Side-chain swaps in a nanobody designed against a fungal glutaredoxin

The target was a fungal glutaredoxin: MFRPHMMLRSGLAGARRMLSTEMKSALDSAVSSAPVVLFMKGTPEQPQCGFSRNTIQILGYQGVDPKKFAAYNVLEDPELRNGIKEYSSWPTIPQLYINKEFIGGHDIVVSMSESGELADLLEKEDVLVEE

The starting nanobody, numbered sequentially along its chain, was: QVQLVESGGGLVQAGGSLRLSCAASRSDVVIPVMGWYRQAPGKQRELVADIRMNGRINYADSVKGRFTIARDNAKNTAYLQMNSLKPEDTAVYYCNAYIFVARGEELWGQGTQVTVSS

Structure prediction before any mutation:
Amino acid sequence: MFRPHMMLRSGLAGARRMLSTEMKSALDSAVSSAPVVLFMKGTPEQPQCGFSRNTIQILGYQGVDPKKFAAYNVLEDPELRNGIKEYSSWPTIPQLYINKEFIGGHDIVVSMSESGELADLLEKEDVLVEE
Amino acid sequence: QVQLVESGGGLVQAGGSLRLSCAASRSDVVIPVMGWYRQAPGKQRELVADIRMNGRINYADSVKGRFTIARDNAKNTAYLQMNSLKPEDTAVYYCNAYIFVARGEELWGQGTQVTVSS
């Protein structure tokens, strides 16, 4: 005789997303993979949204050294896309990291660029193409 | 794949002028820095000039006041105007760029011979 199955916990588990230890470790490795790391929609040579395109253009205008840069295309990996948002506690893409520190999304990068704060940070962190 | 297409070299008498061009094969990639290096026989490759997307320029001391670098960001093309040329400017000139792409972060052109006769 089959006992009634407890459905409550399976429904609750399916409704929530949590960073696993494995996902946290993978994201730690990704943000450490270069001094400048961008989680974006698309790739640097083929951005797939205007915010991602504008962010990479700002980094280029500021003179970020491509040898010190890595990009992660969140459209190729839904677990990455959802995971990095939880990792940073930031709801949007793109997301910029410099020397493992979360800097912000598109609007923050634009604001910092306009104020000169981004240029100062990039110089301080030694991530610009050398003179 | 992005390539740098060079033009404009040749033979010129001392005191003359040449204009070099370097165009990236795609205008839709981000190129923080474009410029030229040169290499004379028996010497190491040395920076001549470079220019950033924001317009900031570096020149080697040996070419300041004689050479002018410019770029068109919309075309991803750089230009080197070389005036008051000297025999010492004789070299192969290589376009160089730092670019954001999936393959390689630094690109080199094939080189353009510049020969300045006495």
């Amino acid at each position: 005789m089959f006992r009634p199955h407890m459905m409550l916990r399976s429904g609750l588990a399916g409704a929530r997303r949590m960073l696993s230890t494995e996902m946290k470790s993978a994201l730690d490795s990704a943000v450490s993979s270069a001094p400048v790391v961008l989680f974006m929609k698309g790739t640097p040579e083929q951005p797939q949204c205007g915010f991602s395109r504008n962010t990479i253009q700002i980094l280029g205008y500021q003179g970020v050294d491509p040898k010190k840069f890595a990009a992660y295309n969140v459209l190729e990996d839904p677990e990455l896309r959802n995971g990095i948002k939880e990792y940073s506690s930031w709801p949007t893409i793109p997301q910029l990291y410099i020397n493992k520190e979360f800097i912000g999304g598109h609007d923050i990068v634009v604001s910092m660029s306009e104020s000169g704060e981004l240029a100062d940070l990039l110089e301080k962190e030694d991530v610009l193409v050398e003179e | 794949q992005v390539q740098l297409v060079e033009s404009g070299g040749g033979l010129v008498q001392a005191g003359g002028s040449l204009r070099l061009s370097c165009a990236a094969s795609r205008s839709d990639v981000v190129i923080p820095v474009m410029g030229w290096y040169r290499q004379a026989p028996g010497k190491q490759r040395e920076l001549v000039a470079d220019i950033r997307m924001n317009g900031r320029i570096n020149y080697a001391d040996s070419v300041k006041g004689r050479f002018t670098i410019a770029r068109d960001n919309a075309k991803n093309t750089a230009y080197l105007q070389m005036n008051s040329l000297k025999p010492e400017d004789t070299a192969v000139y290589y376009c160089n760029a730092y670019i954001f792409v999936a393959r390689g972060e630094e690109l080199w052109g094939q080189g353009t011979q510049v020969t300045v006769s006495s």

Every structure and outcome below was computed, and none was measured.

1. The predicted effect of F100H with A102F was that binding became far weaker. In the binder's CDR3, Phe100 had lain against the target's Ile56, Leu59, Gly60, Val64, Pro66 and Phe69, while Ala102 grazed target Glu45. The candidate could not be placed reliably. A polar histidine may have suited that hydrophobic patch poorly, or phenylalanine may have crowded position 102.

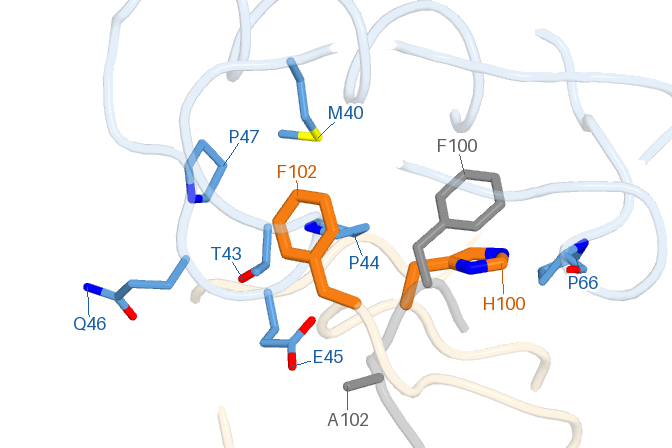
F100H and A102F laid onto the earlier pose near target Pro44, Glu45 and Pro66, with old side chains gray, new ones orange and target residues blue. Each close-up shows one of several predicted models, with close polar atoms joined by dashes; the text goes by what most predictions agree on, which may be fewer bonds.

2. For Y98L with I99V, both in CDR3, predicted affinity improved. Leu98 kept the tyrosine's contacts with target Pro66 and Val129 but gave up Lys67, and Val99 only brushed Pro66, as isoleucine had. A compact aliphatic side chain may have fitted the two nonpolar partners better, although neither swap was tested alone. This candidate became the running best.

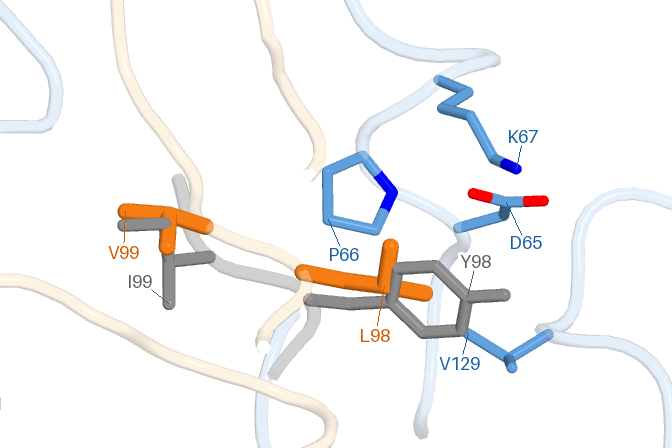
Y98L and I99V beside target Pro66, Lys67 and Val129.

3. The predicted effect of V33F with G104S, judged against the running best, was roughly neutral. In CDR1, Phe33 rested on target Val129 just as valine had. In CDR3, Ser104 added hydrogen bonds to the backbone of target Pro66 and Lys67, and binder Glu106 came against Lys67. The extra contacts brought no evident net benefit, and neither swap was kept.

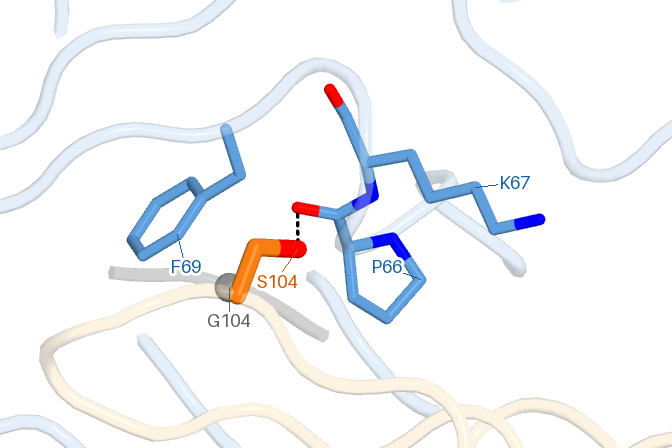
G104S beside target Pro66, Lys67 and Phe69.

4. With V99N and G104R in place, the binder was predicted to underperform the running best. Asn99 hydrogen-bonded to target Glu45, and Arg104 to the backbone of target Ser33, Lys67 and Phe69. Other contacts formed too, though binder Leu98 left Val129. Desolvating these polar groups, with an arginine pressed against Lys67, perhaps cost more than the bonds repaid.

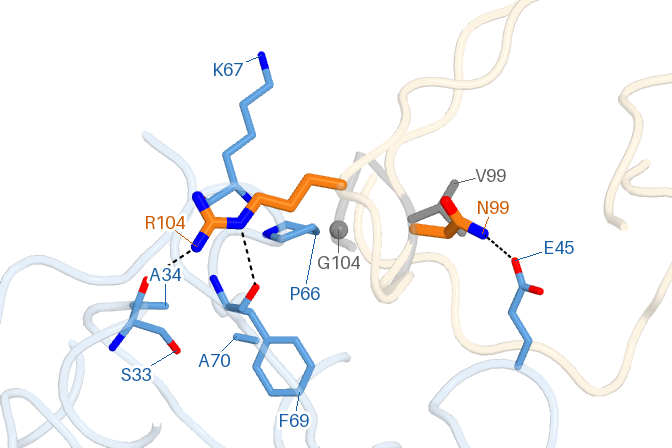
G104R and V99N with target Ser33, Glu45, Lys67 and Phe69.

5. Were the binder to take on F100L and E105A, the expected result would be better binding. Leu100 held on to target Ile56, Leu59, Pro66 and Phe69 but no longer reached Gly60 or Val64. Ala105, like the glutamate, scarcely met Pro66. The contacts did not explain the gain, though removing an unpaired charge near target Asp65 may have helped. Both swaps entered the running best.

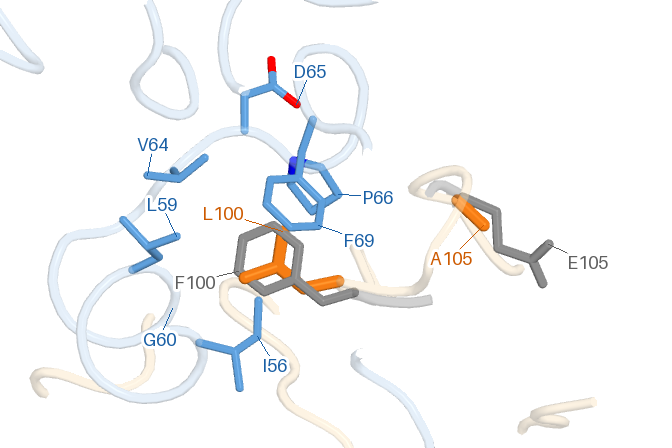
F100L and E105A with target Ile56, Leu59, Asp65, Pro66 and Phe69.

6. Upon L100Y and G104L, the complex was predicted to form far less readily. Tyr100 recovered target Gly60 and Val64 and hydrogen-bonded to the backbone of Leu59 and Val64. Leu104, however, found no stable partner where glycine had skimmed Pro66 and Phe69, and the binder shifted on the target. As with arginine, bulk at 104 may have disturbed the loop.

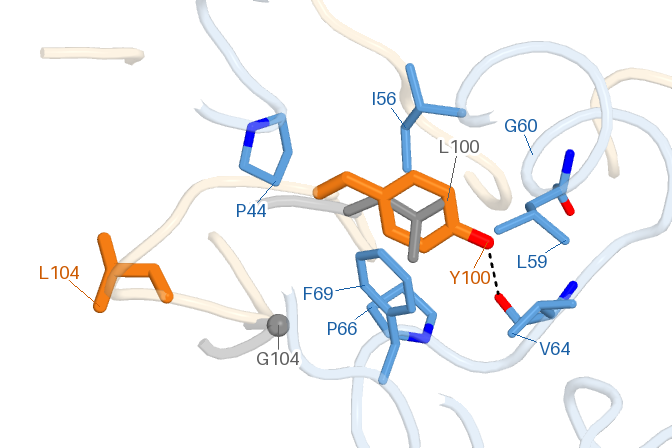
L100Y and G104L with target Leu59, Val64, Pro66 and Phe69.

7. The expected effect of R26I with P32L, both in CDR1, was that binding became much weaker. Ile26 could not reproduce the arginine's hydrogen bond to the backbone of target Glu45. Leu32 spread from Pro66 onto target Gly60 and Gly63, while binder Val33 and Leu98 both lost Val129, and Ala102 lost its backbone bond to Glu45. Proline's rigidity may have helped to hold these contacts in register.

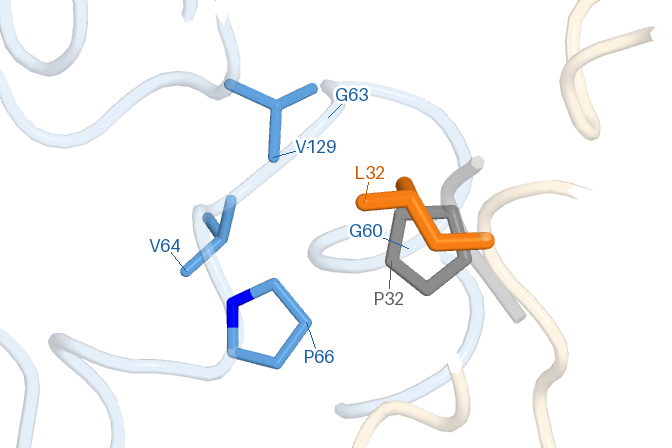
P32L beside target Gly60, Gly63 and Pro66.

8. For R26H with M53H, predicted affinity was compromised. In CDR2, His53 covered target Gly60 and Tyr61 as methionine had. His26 had no lasting contact, and the Ala102 bond to target Glu45 again disappeared. Both replacements of Arg26 thus accompanied a loss, suggesting that its reach and positive charge suited this acidic loop residue.

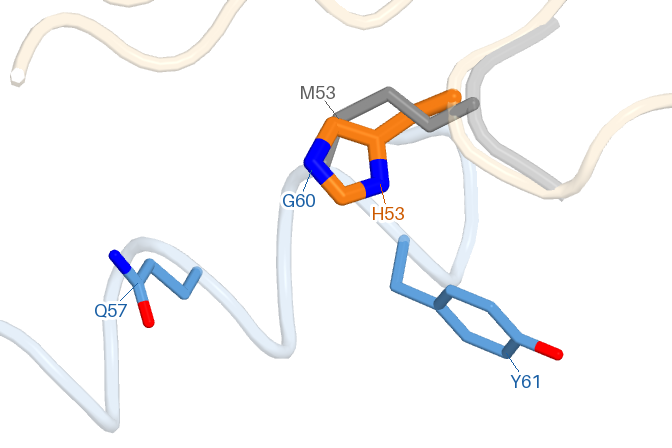
M53H beside target Gln57, Gly60 and Tyr61.

9. The modelled effect of D28I with L98A, relative to the running best, was about neutral. In CDR1, Asp28 had hardly met the target, whereas Ile28 settled against its Pro47 and Arg53. Ala98 kept Pro66 but fell short of Val129, and the Ala102 bond to Glu45 was lost. Gains and losses may have cancelled, and the running best stood.

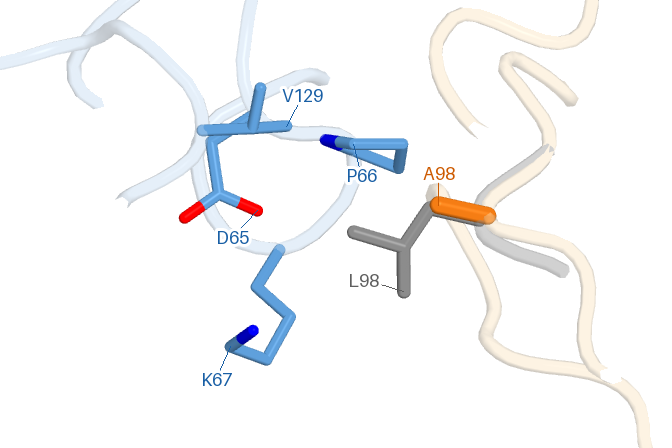
L98A beside target Pro66, Lys67 and Val129.

10. With V30F and L98N in place, the binder was expected to fall behind the running best. In CDR1, Phe30 added target Arg53 to the valine's partners, Ile56 and Gln57, but binder Leu100 lost Ile56. Asn98 touched only Pro66. The ring may have crowded the helix, or the amide may have been ill suited to a nonpolar surface.

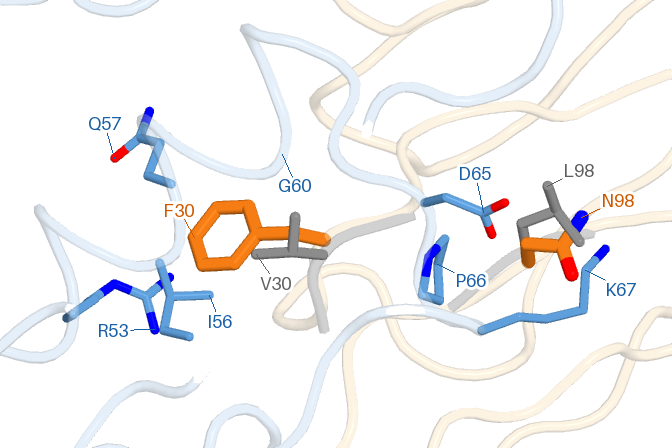
V30F and L98N with target Arg53, Ile56, Gln57 and Pro66.

11. Adopting V33F and R52H was predicted to bring a large loss of binding. Phe33 again lay on target Val129. In CDR2, His52 gave up the arginine's hydrogen bond to the backbone of target Glu130, bonding instead to that of Gly60 and leaning on Tyr61 and Gly63. Since V33F had appeared harmless in candidate 3, losing the link to the acidic tail was the likelier cause.

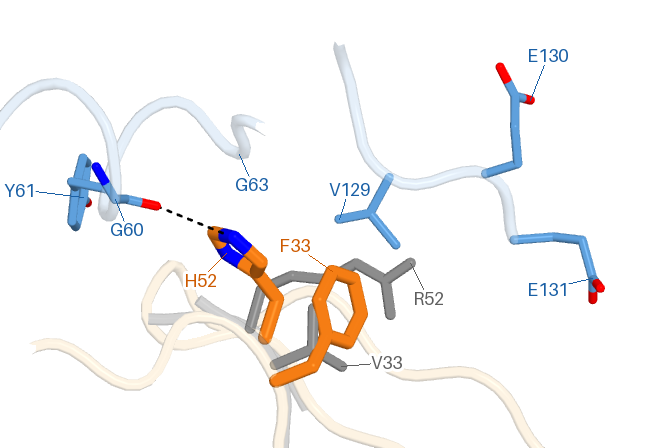
R52H and V33F with target Gly60, Tyr61, Val129 and Glu130.

12. Upon V30I and R52Y, the modelled complex formed less readily. Ile30 met the same target residues as valine, Ile56 and Gln57. Tyr52 rested on target Val129 but made no bond to Glu130. This second loss without Arg52 suggested that a ring could not replace a long, cationic hydrogen-bond donor, although V30I may have contributed.

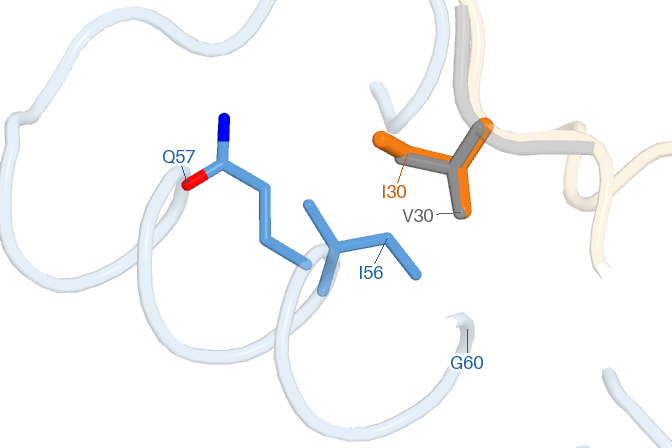
V30I beside target Ile56, Gln57 and Gly60.

13. L98H with A102S was predicted to weaken binding. His98 retained target Pro66 but not Val129. Ser102 kept the backbone bond to target Glu45 and added a second through its hydroxyl, while the alanine's main-chain bond with target Ala71 was no longer seen. Histidine at 98 may have shared the drawback of asparagine, setting polar atoms against Pro66.

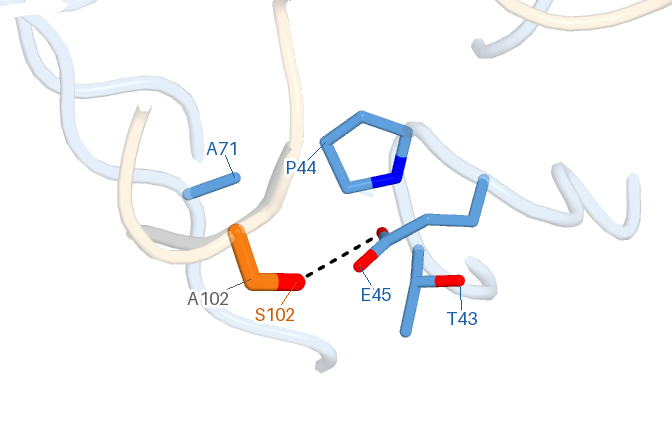
A102S beside target Thr43, Glu45 and Ala71.

14. For L98K with V101L, predicted affinity was essentially unaltered, and neither swap was retained. Lys98 touched target Pro66 alone, Leu101 lay on target Glu45 as valine had, and the Ala102 bond to Glu45 was lost. Lysine's aliphatic stem may have stood in for leucine. As with L98A, contact between position 98 and Val129 seemed dispensable.

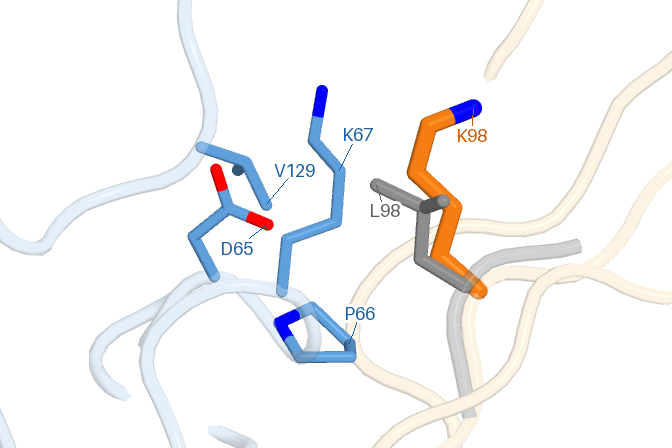
L98K beside target Asp65, Pro66 and Val129.

15. The computed effect of L100Y with A102S, set against the running best, was an improvement, and both were carried forward. Tyr100 covered the whole patch once occupied by phenylalanine and hydrogen-bonded to the backbone of target Leu59 and Val64. Ser102 bonded twice to target Glu45, and binder Ala105 closed onto Pro66 and Lys67. Each swap had earlier appeared in a losing pair, which pointed to G104L and L98H as the liabilities there, though the two might also have depended on each other.

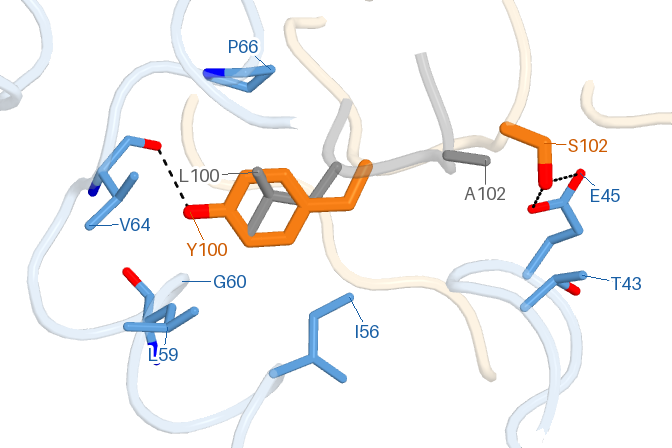
L100Y and A102S with target Glu45, Ile56, Leu59, Val64 and Pro66.

16. With V29K and N58R in place, the binder was predicted to fall far short of the running best. In CDR1, Lys29 added a hydrogen bond to the backbone of target Glu45, and in CDR2, Arg58 made closer contact with target Glu131. Binder Arg26 and Ser102, however, lost all their bonds to Glu45. The lysine may have displaced an established network despite its complementary charge.

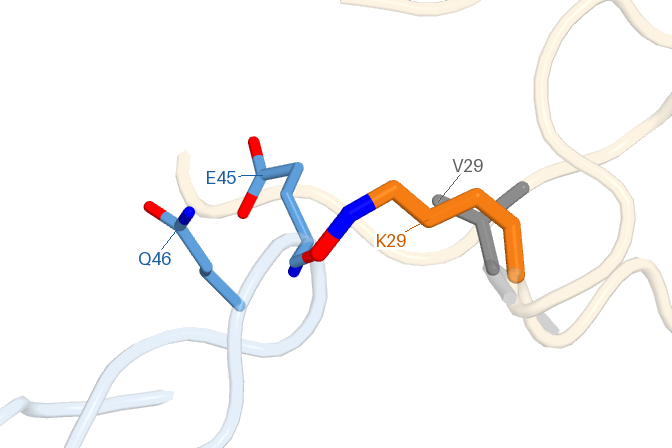
V29K beside target Glu45 and Gln46.

Candidate 15 was the best overall, with a confidently modelled interface and far better predicted binding than the start. It carried Y98L, I99V, F100Y (by way of leucine), A102S and E105A, all in CDR3.

Its sequence was: QVQLVESGGGLVQAGGSLRLSCAASRSDVVIPVMGWYRQAPGKQRELVADIRMNGRINYADSVKGRFTIARDNAKNTAYLQMNSLKPEDTAVYYCNALVYVSRGAELWGQGTQVTVSS

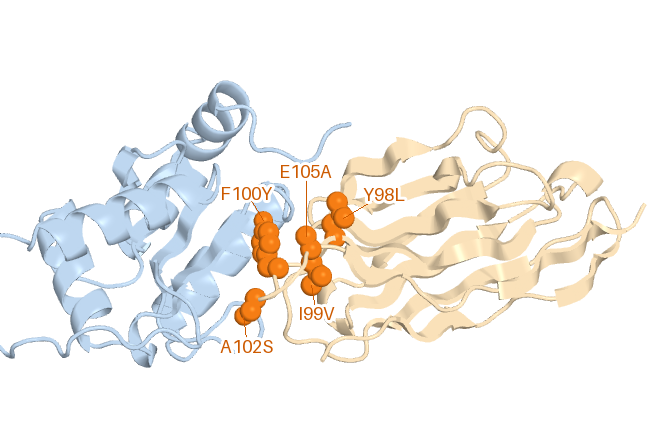
The final complex, with the target pale blue, the binder pale orange and side chains that differ from the start as orange spheres.

The predictions favored a hydrophobic side chain at binder position 100, covering the target's patch from Ile56 to Phe69. The best design used tyrosine, which could also bond to the backbone there. Around it, binder Val30 and Met53 lay along the target's helix, and Pro32, Val33, Leu98 and a small Ala105 covered Pro66, Lys67 and Val129, with Glu106 forming a salt bridge to Lys67.

On either side, they favored hydrogen-bond donors for the target's acidic residues. Binder Arg26 and Ser102 held Glu45, with Val29 and Val101 alongside, while Arg52 bonded to the backbone of Glu130 and Arg56 paired with Glu131. Subject to the caveat that swaps always came in pairs, the predictions argued against replacing Arg26, Pro32 or Arg52, and against bulk at 104, asparagine or histidine at 98, histidine at 100 with phenylalanine at 102, and extra positive charge at 29 and 58. New contacts were a poor guide when they came at the expense of existing ones.